Mutating a minibinder against a CheW-like protein

A tyrosine on a helix of the target, a CheW-like domain-containing protein from Massilia, stands beside a patch of hydrophobic strand residues fringed with arginines. A 76-residue helical minibinder is modelled against this site. All structures and binding effects here are a prediction model's plausible guesses, not measurements.

Target sequence: MRSFDNADPNLTYSAMFAPMRFLRVQALGAELAFDAASLCDLLDLADTHAPVRFGRGLVMFYESRIIPLVDYRSPPSRGTALTGAQLVIAQVQRRRFALVVDCIKEQVSVDYAEICVPERALADWCPAYLVGCIWREGSEVYLIDLERLLGPAIRTYLNPSK

Starting binder: MLEEEFLKAVENGEITEELSEKLVEMLQELAKEDPEAQEEFFAVIATVSQDEYDEKMKEAIKDFFRKYKKFKKKKQ

Mutations are always in the binder, and the residues they touch belong to the target. The starting binder serves as the running best until a variant beats it.

The first step combines S20P, L27K and Q38K. Ser20 grazes target Phe61, Leu27 rests on Phe54, and Gln38 meets Gly55. Versus the running best, this variant is predicted to be a much weaker binder. No reliable pose emerges, perhaps because proline disrupts helix 2 and lysine puts charge against an aromatic ring.

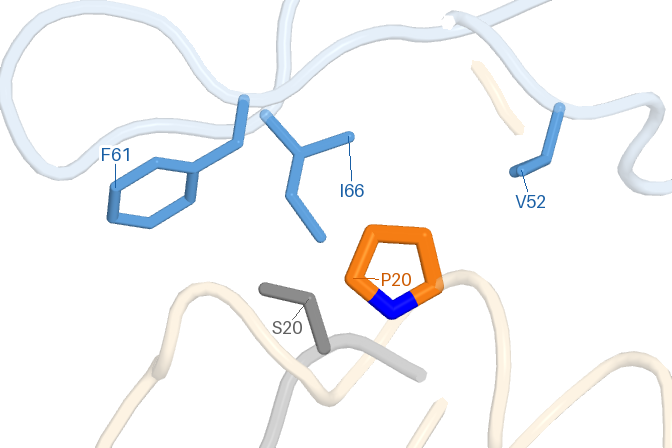
S20P near target Val52, Phe61 and Ile66, with the old side chain gray, the new one orange and target residues blue. In every panel, a dashed line is a polar contact in that particular model; a bond that most other predictions lack is treated as absent in the text.

Next come I15F and A46Y. Ile15, in a loop, touches target Phe61, while Ala46, on helix 3, touches Pro68 and Tyr157. Bottom line on the pair: improved predicted binding. Phe15 adds target Ile66, and Tyr46 keeps alanine's partners, probably covering them more fully. Both mutations are carried forward.

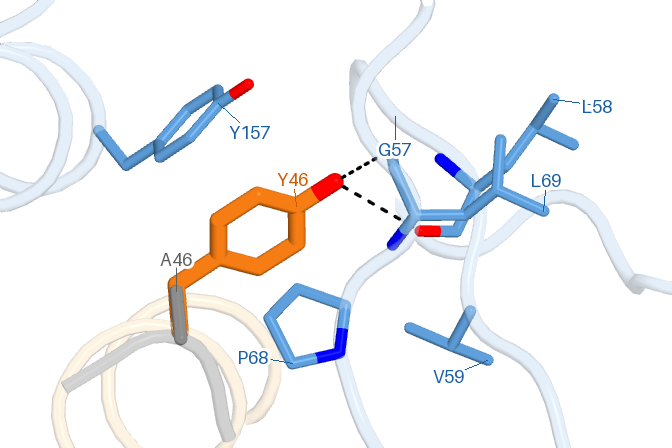
A46Y beside target Val59, Pro68 and Tyr157.

T16M changes a loop residue with no steady contact, and Y46I replaces the ring against target Pro68 and Tyr157. Together they are a large predicted loss for binding. The binder cannot be placed confidently, and branched isoleucine may be a poor substitute for a flat ring.

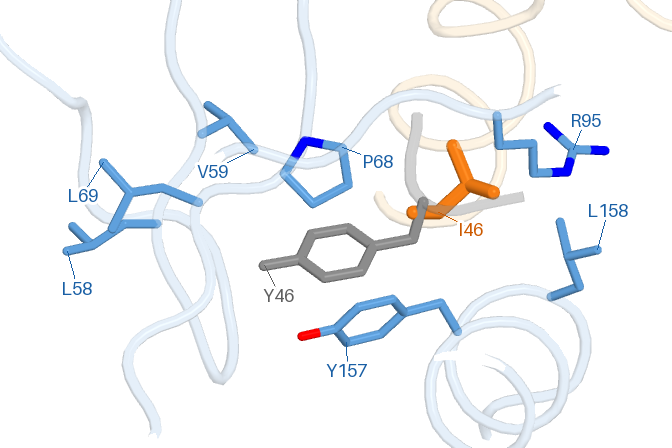
Y46I near target Pro68, Tyr157 and Leu158.

Y46H alters the same tyrosine, while Q38A trims the glutamine beside target Gly55. In this binder, the pair is expected to reduce binding sharply. His46 keeps both of tyrosine's partners and Ala38 only brushes target Phe54, so the smaller side chains may simply bury less surface.

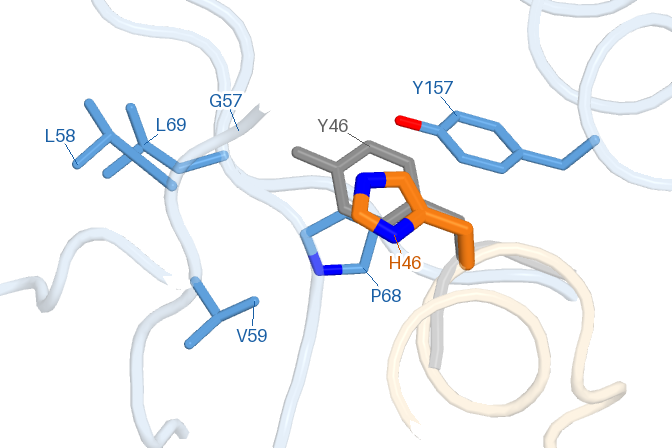
Y46H beside target Pro68 and Tyr157.

L27F changes the leucine on target Phe54, and Y53R replaces a helix 4 tyrosine that lies against Arg65 and hydrogen-bonds to the Ile66 backbone. According to the structural model, they greatly decrease binding. No dependable pose remains, and repulsion between binder Arg53 and target Arg65 is one possible cause.

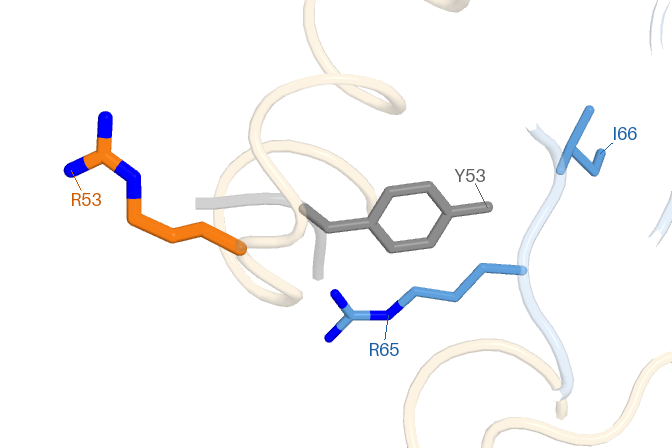
Y53R laid onto the earlier design's pose, beside target Arg65 and Ile66.

The next step makes F15L, S20F and S49T. Phe15 contacts target Phe61 and Ile66, whereas Ser20 only skims Phe61, and Ser49 skims Arg94 and Arg95. Versus the running best, this variant is predicted to be the stronger binder. Leu15 keeps both partners, Phe20 spans target Val52, Val59, Phe61 and Ile66, and Thr49 settles against the two arginines. Covering the hydrophobic strands plausibly helps, though no mutation is tested alone. All three are kept, and in this design binder Tyr46 also reaches target Phe97, Ala153 and Ile154.

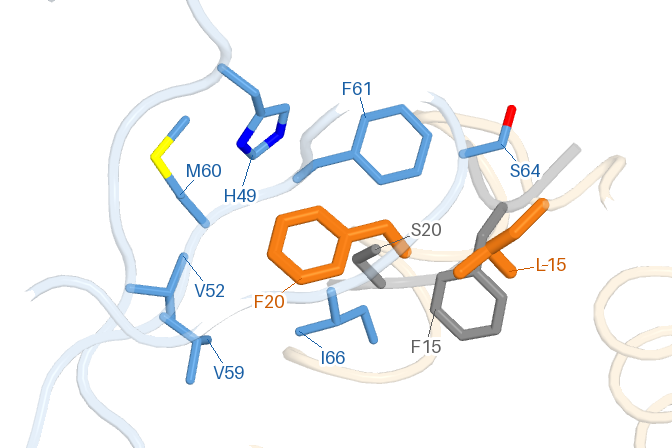
S20F and F15L near target Val52, Val59, Phe61 and Ile66.

Y46W enlarges that tyrosine, and Q50S shortens a loop glutamine that hydrogen-bonds to target Arg65 and Arg94 and touches Arg96. Bottom line on these two: much poorer predicted binding. Trp46 retains most partners, but Ser50 keeps only a backbone bond to Arg65, and binder Ile45 leaves target Ile66 and Ile67. Either added bulk or lost hydrogen bonds could be responsible.

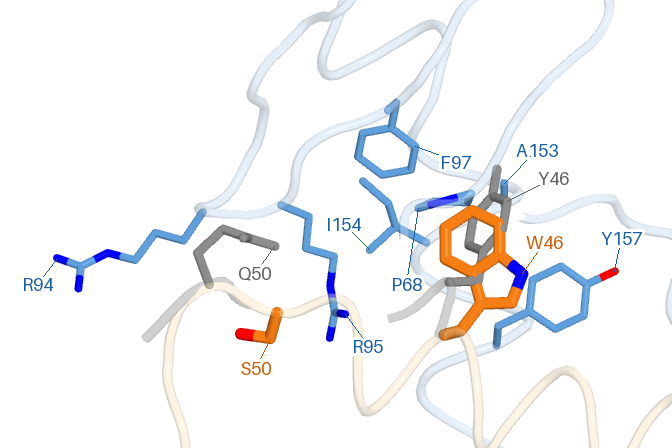
Y46W and Q50S among target Pro68, Arg94, Phe97 and Tyr157.

Y46V changes the same ring, alongside E39F. Glu39 touches target Gly55 and holds Arg56 through a salt bridge and a hydrogen bond to its backbone. The combination is a heavy loss for computed binding. Phe39 lies against target Arg56 and Tyr157 without those polar links, and Val46 reaches only Pro68, suggesting costs at both positions.

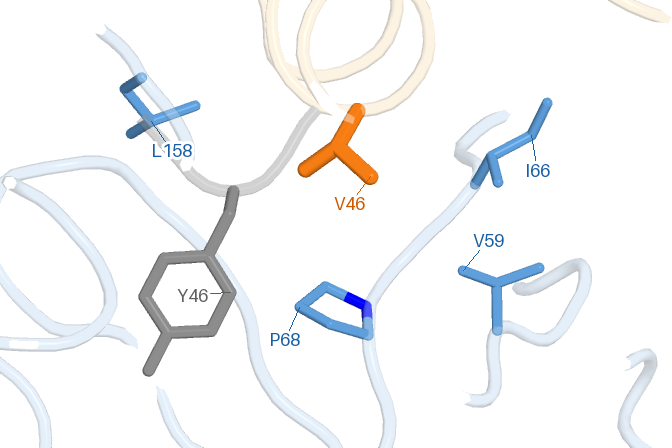
Y46V near target Val59, Ile66 and Pro68, with the old binder laid onto the new pose.

G13N, Q38D and F41M follow. Gly13 and Phe41 lightly touch target Ser64 and Phe54, respectively, while Gln38 now contacts Phe54 and bonds to the Gly55 backbone. In this binder, the trio strongly reduces predicted binding. Asp38 keeps that bond and Asn13 gains one to target Arg65, but the pose shifts and binder Phe20 leaves target Val52 and Val59. The lost packing probably outweighs the new bond.

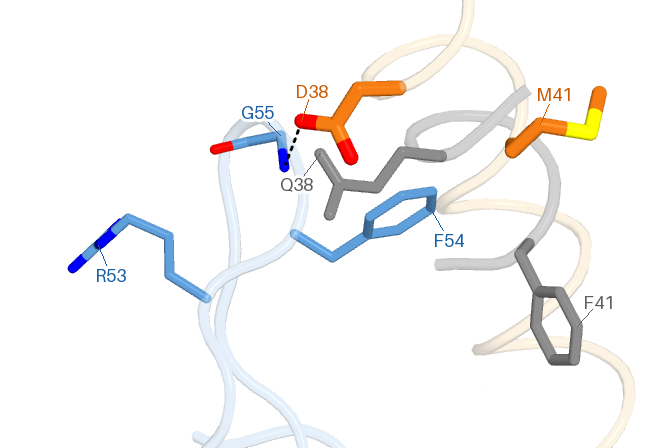
Q38D and F41M beside target Phe54 and Gly55.

Another step joins E21N, I45W and V48D. Glu21 has no steady partner, Val48 grazes target Arg95, and Ile45 nestles among Phe54, Val59, Ile66, Ile67 and Pro68. According to the structural model, binding decreases steeply. Asp48 forms a salt bridge with Arg95, but Trp45 retains only Val59 and Pro68, suggesting that it is too bulky for isoleucine's niche.

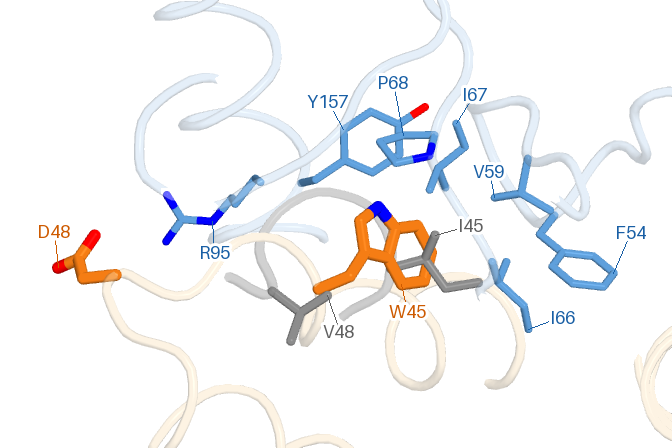
I45W and V48D near target Val59, Pro68 and Arg95.

Y46P replaces the ring spanning target Pro68 and the target helix, and T47S trims its neighbour, which touches Tyr157 and Leu158. Versus the running best, the variant is expected to bind far more weakly. Pro46 keeps just Pro68 and Tyr157, and Ser47 keeps only its backbone bond to target Arg95. Proline may also strain helix 3.

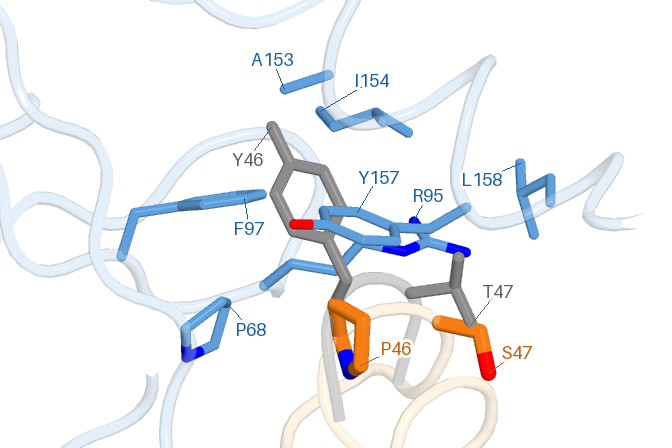
Y46P and T47S near target Pro68, Arg95, Tyr157 and Leu158.

Now consider E21D, Q28M and E39D. Glu21 lacks a stable contact, Gln28 brushes target Val52 and Arg53, and Glu39 pairs with Arg56. Bottom line on this set: poorer modelled binding. Asp21 and Met28 make no lasting contact, while Asp39 preserves the salt bridge in a shifted pose. Its shorter reach may explain why helix 2 loses packing against target Phe54 and Val59.

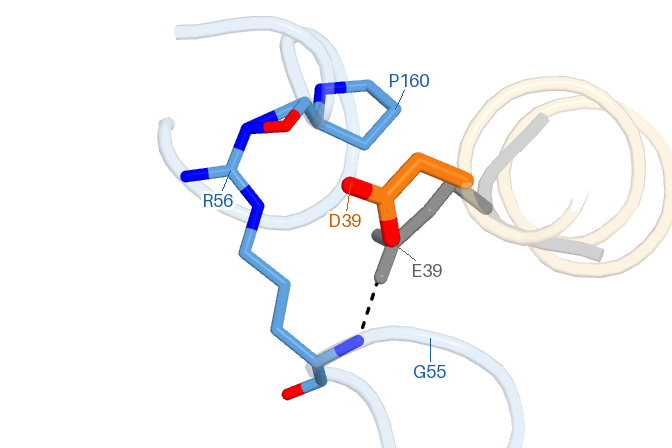
E39D beside target Gly55, Arg56 and Pro160.

T49S, Q50S and Y53Q alter residues along the target's arginines: Thr49 meets Arg94 and Arg95, and Gln50 and Tyr53 both engage Arg65. These mutations are a major predicted loss for binding. All three new side chains make only glancing contact, which likely loosens this edge of the interface.

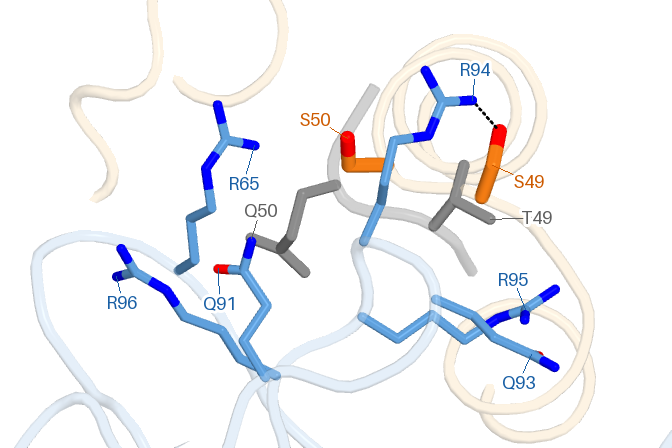
Q50S and T49S near target Arg65, Arg94, Arg95 and Arg96.

G13D, E39V and Y53F change the glycine near target Ser64, the glutamate on Arg56 and the tyrosine bonded to the Ile66 backbone. In this binder, they are computed to reduce binding severely. Asp13 gains a salt bridge to target Arg65, but Val39 loses Arg56 and Phe53 has no steady contact. The tyrosine's hydroxyl may be what holds its ring in place.

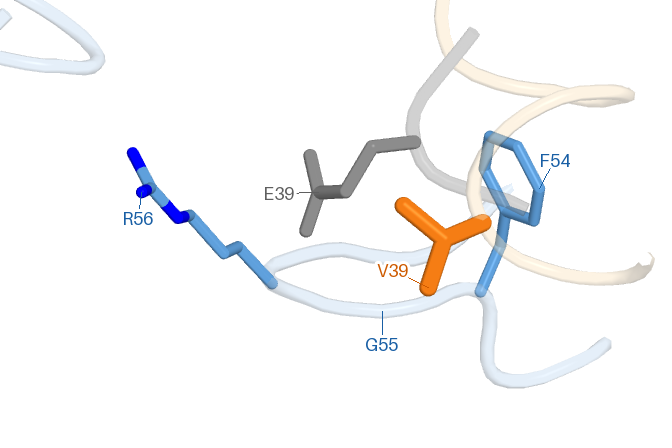
E39V beside target Phe54, Gly55 and Arg56.

E39F, F42L and T47L all lie on helix 3. Glu39 pairs with target Arg56, Phe42 sits among Phe54, Gly57, Val59 and Tyr157, and Thr47 meets Tyr157 and Leu158. According to the structural model, the set greatly decreases binding. No trustworthy pose results, plausibly because a salt bridge and a central ring disappear together.

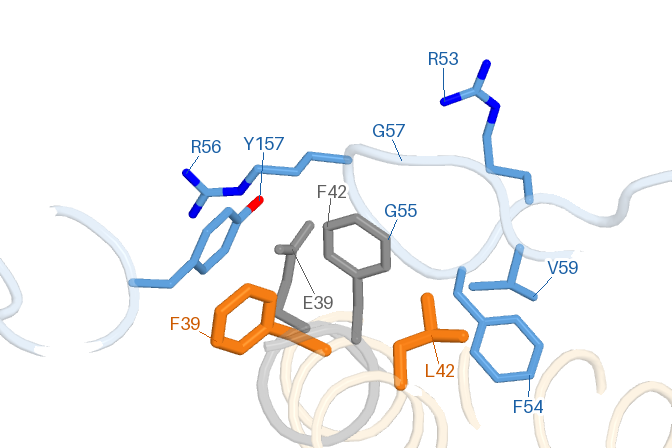
F42L and E39F laid onto the earlier design's pose, near target Phe54, Arg56, Val59 and Tyr157.

L15Y and T49V change loop residues: Leu15 on target Phe61 and Ile66, and Thr49 on Arg94 and Arg95. Versus the running best, this is predicted to be a far weaker binder. The pose shifts, with Tyr15 trading Phe61 for Ser64 and Arg65, and Val49 moving to Ile66. The shift may explain why binder Ile45 loses target Phe54.

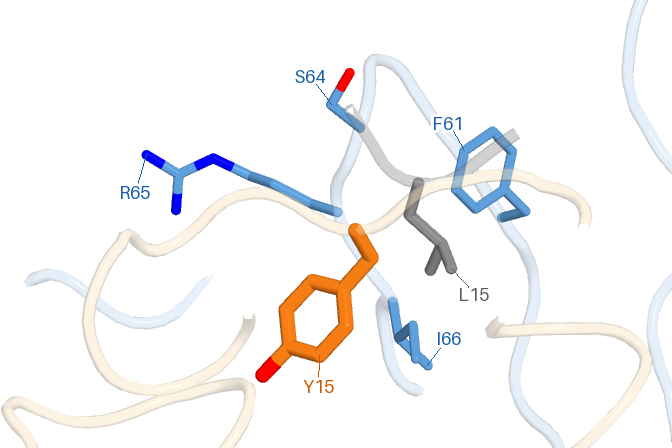
L15Y near target Phe61, Ser64, Arg65 and Ile66.

F42Y accompanies Y46H, changing two rings that share target Tyr157 and also cover Val59 and Pro68, respectively. Bottom line on this pairing: much poorer expected binding. Tyr42 hydrogen-bonds to the target Gly57 backbone but leaves Val59 and Tyr157, while His46 bonds to Tyr157 and Arg95 but sheds most of its packing. These polar bonds seem not to repay the lost hydrophobic contact.

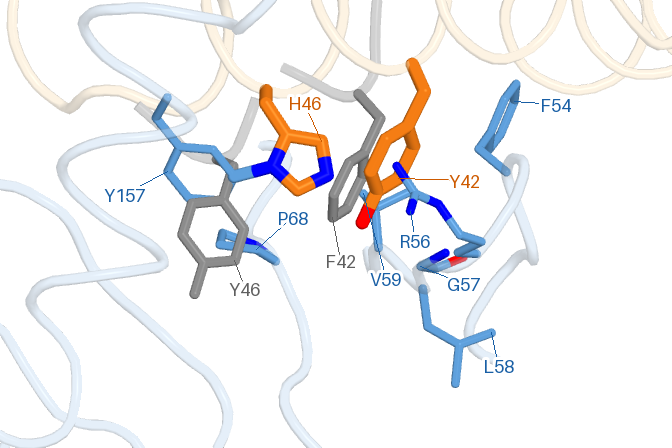
F42Y and Y46H among target Phe54, Gly57, Val59, Pro68 and Tyr157.

The best design overall comes from the sixth step and differs from the start by I15L, S20F, A46Y and S49T. It is predicted to bind far better than the starting binder, with a confidently modelled interface.

Final binder: MLEEEFLKAVENGELTEELFEKLVEMLQELAKEDPEAQEEFFAVIYTVTQDEYDEKMKEAIKDFFRKYKKFKKKKQ

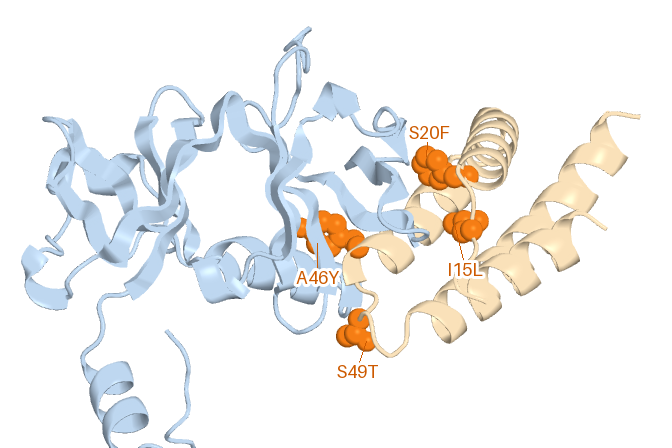
The final complex, with the target pale blue, the binder pale orange and side chains that differ from the start as orange spheres.

The predictions favor a binder that covers the target's hydrophobic strands with Leu15, Phe20, Phe42 and Ile45, and uses Tyr46 to span target Pro68 and the helix bearing Tyr157. Around this core, they favor binder Glu39 against target Arg56, and binder Thr49, Gln50 and Tyr53 along the other arginines, where binder Asp51 and Asp54 add salt bridges. Because the mutations come in groups, each preference is an inference. The patterns to avoid appear to be proline in the helices, tryptophan at binder position 45, smaller or larger replacements for Tyr46, shortened polar side chains at the rim, and new polar bonds bought at the expense of hydrophobic packing.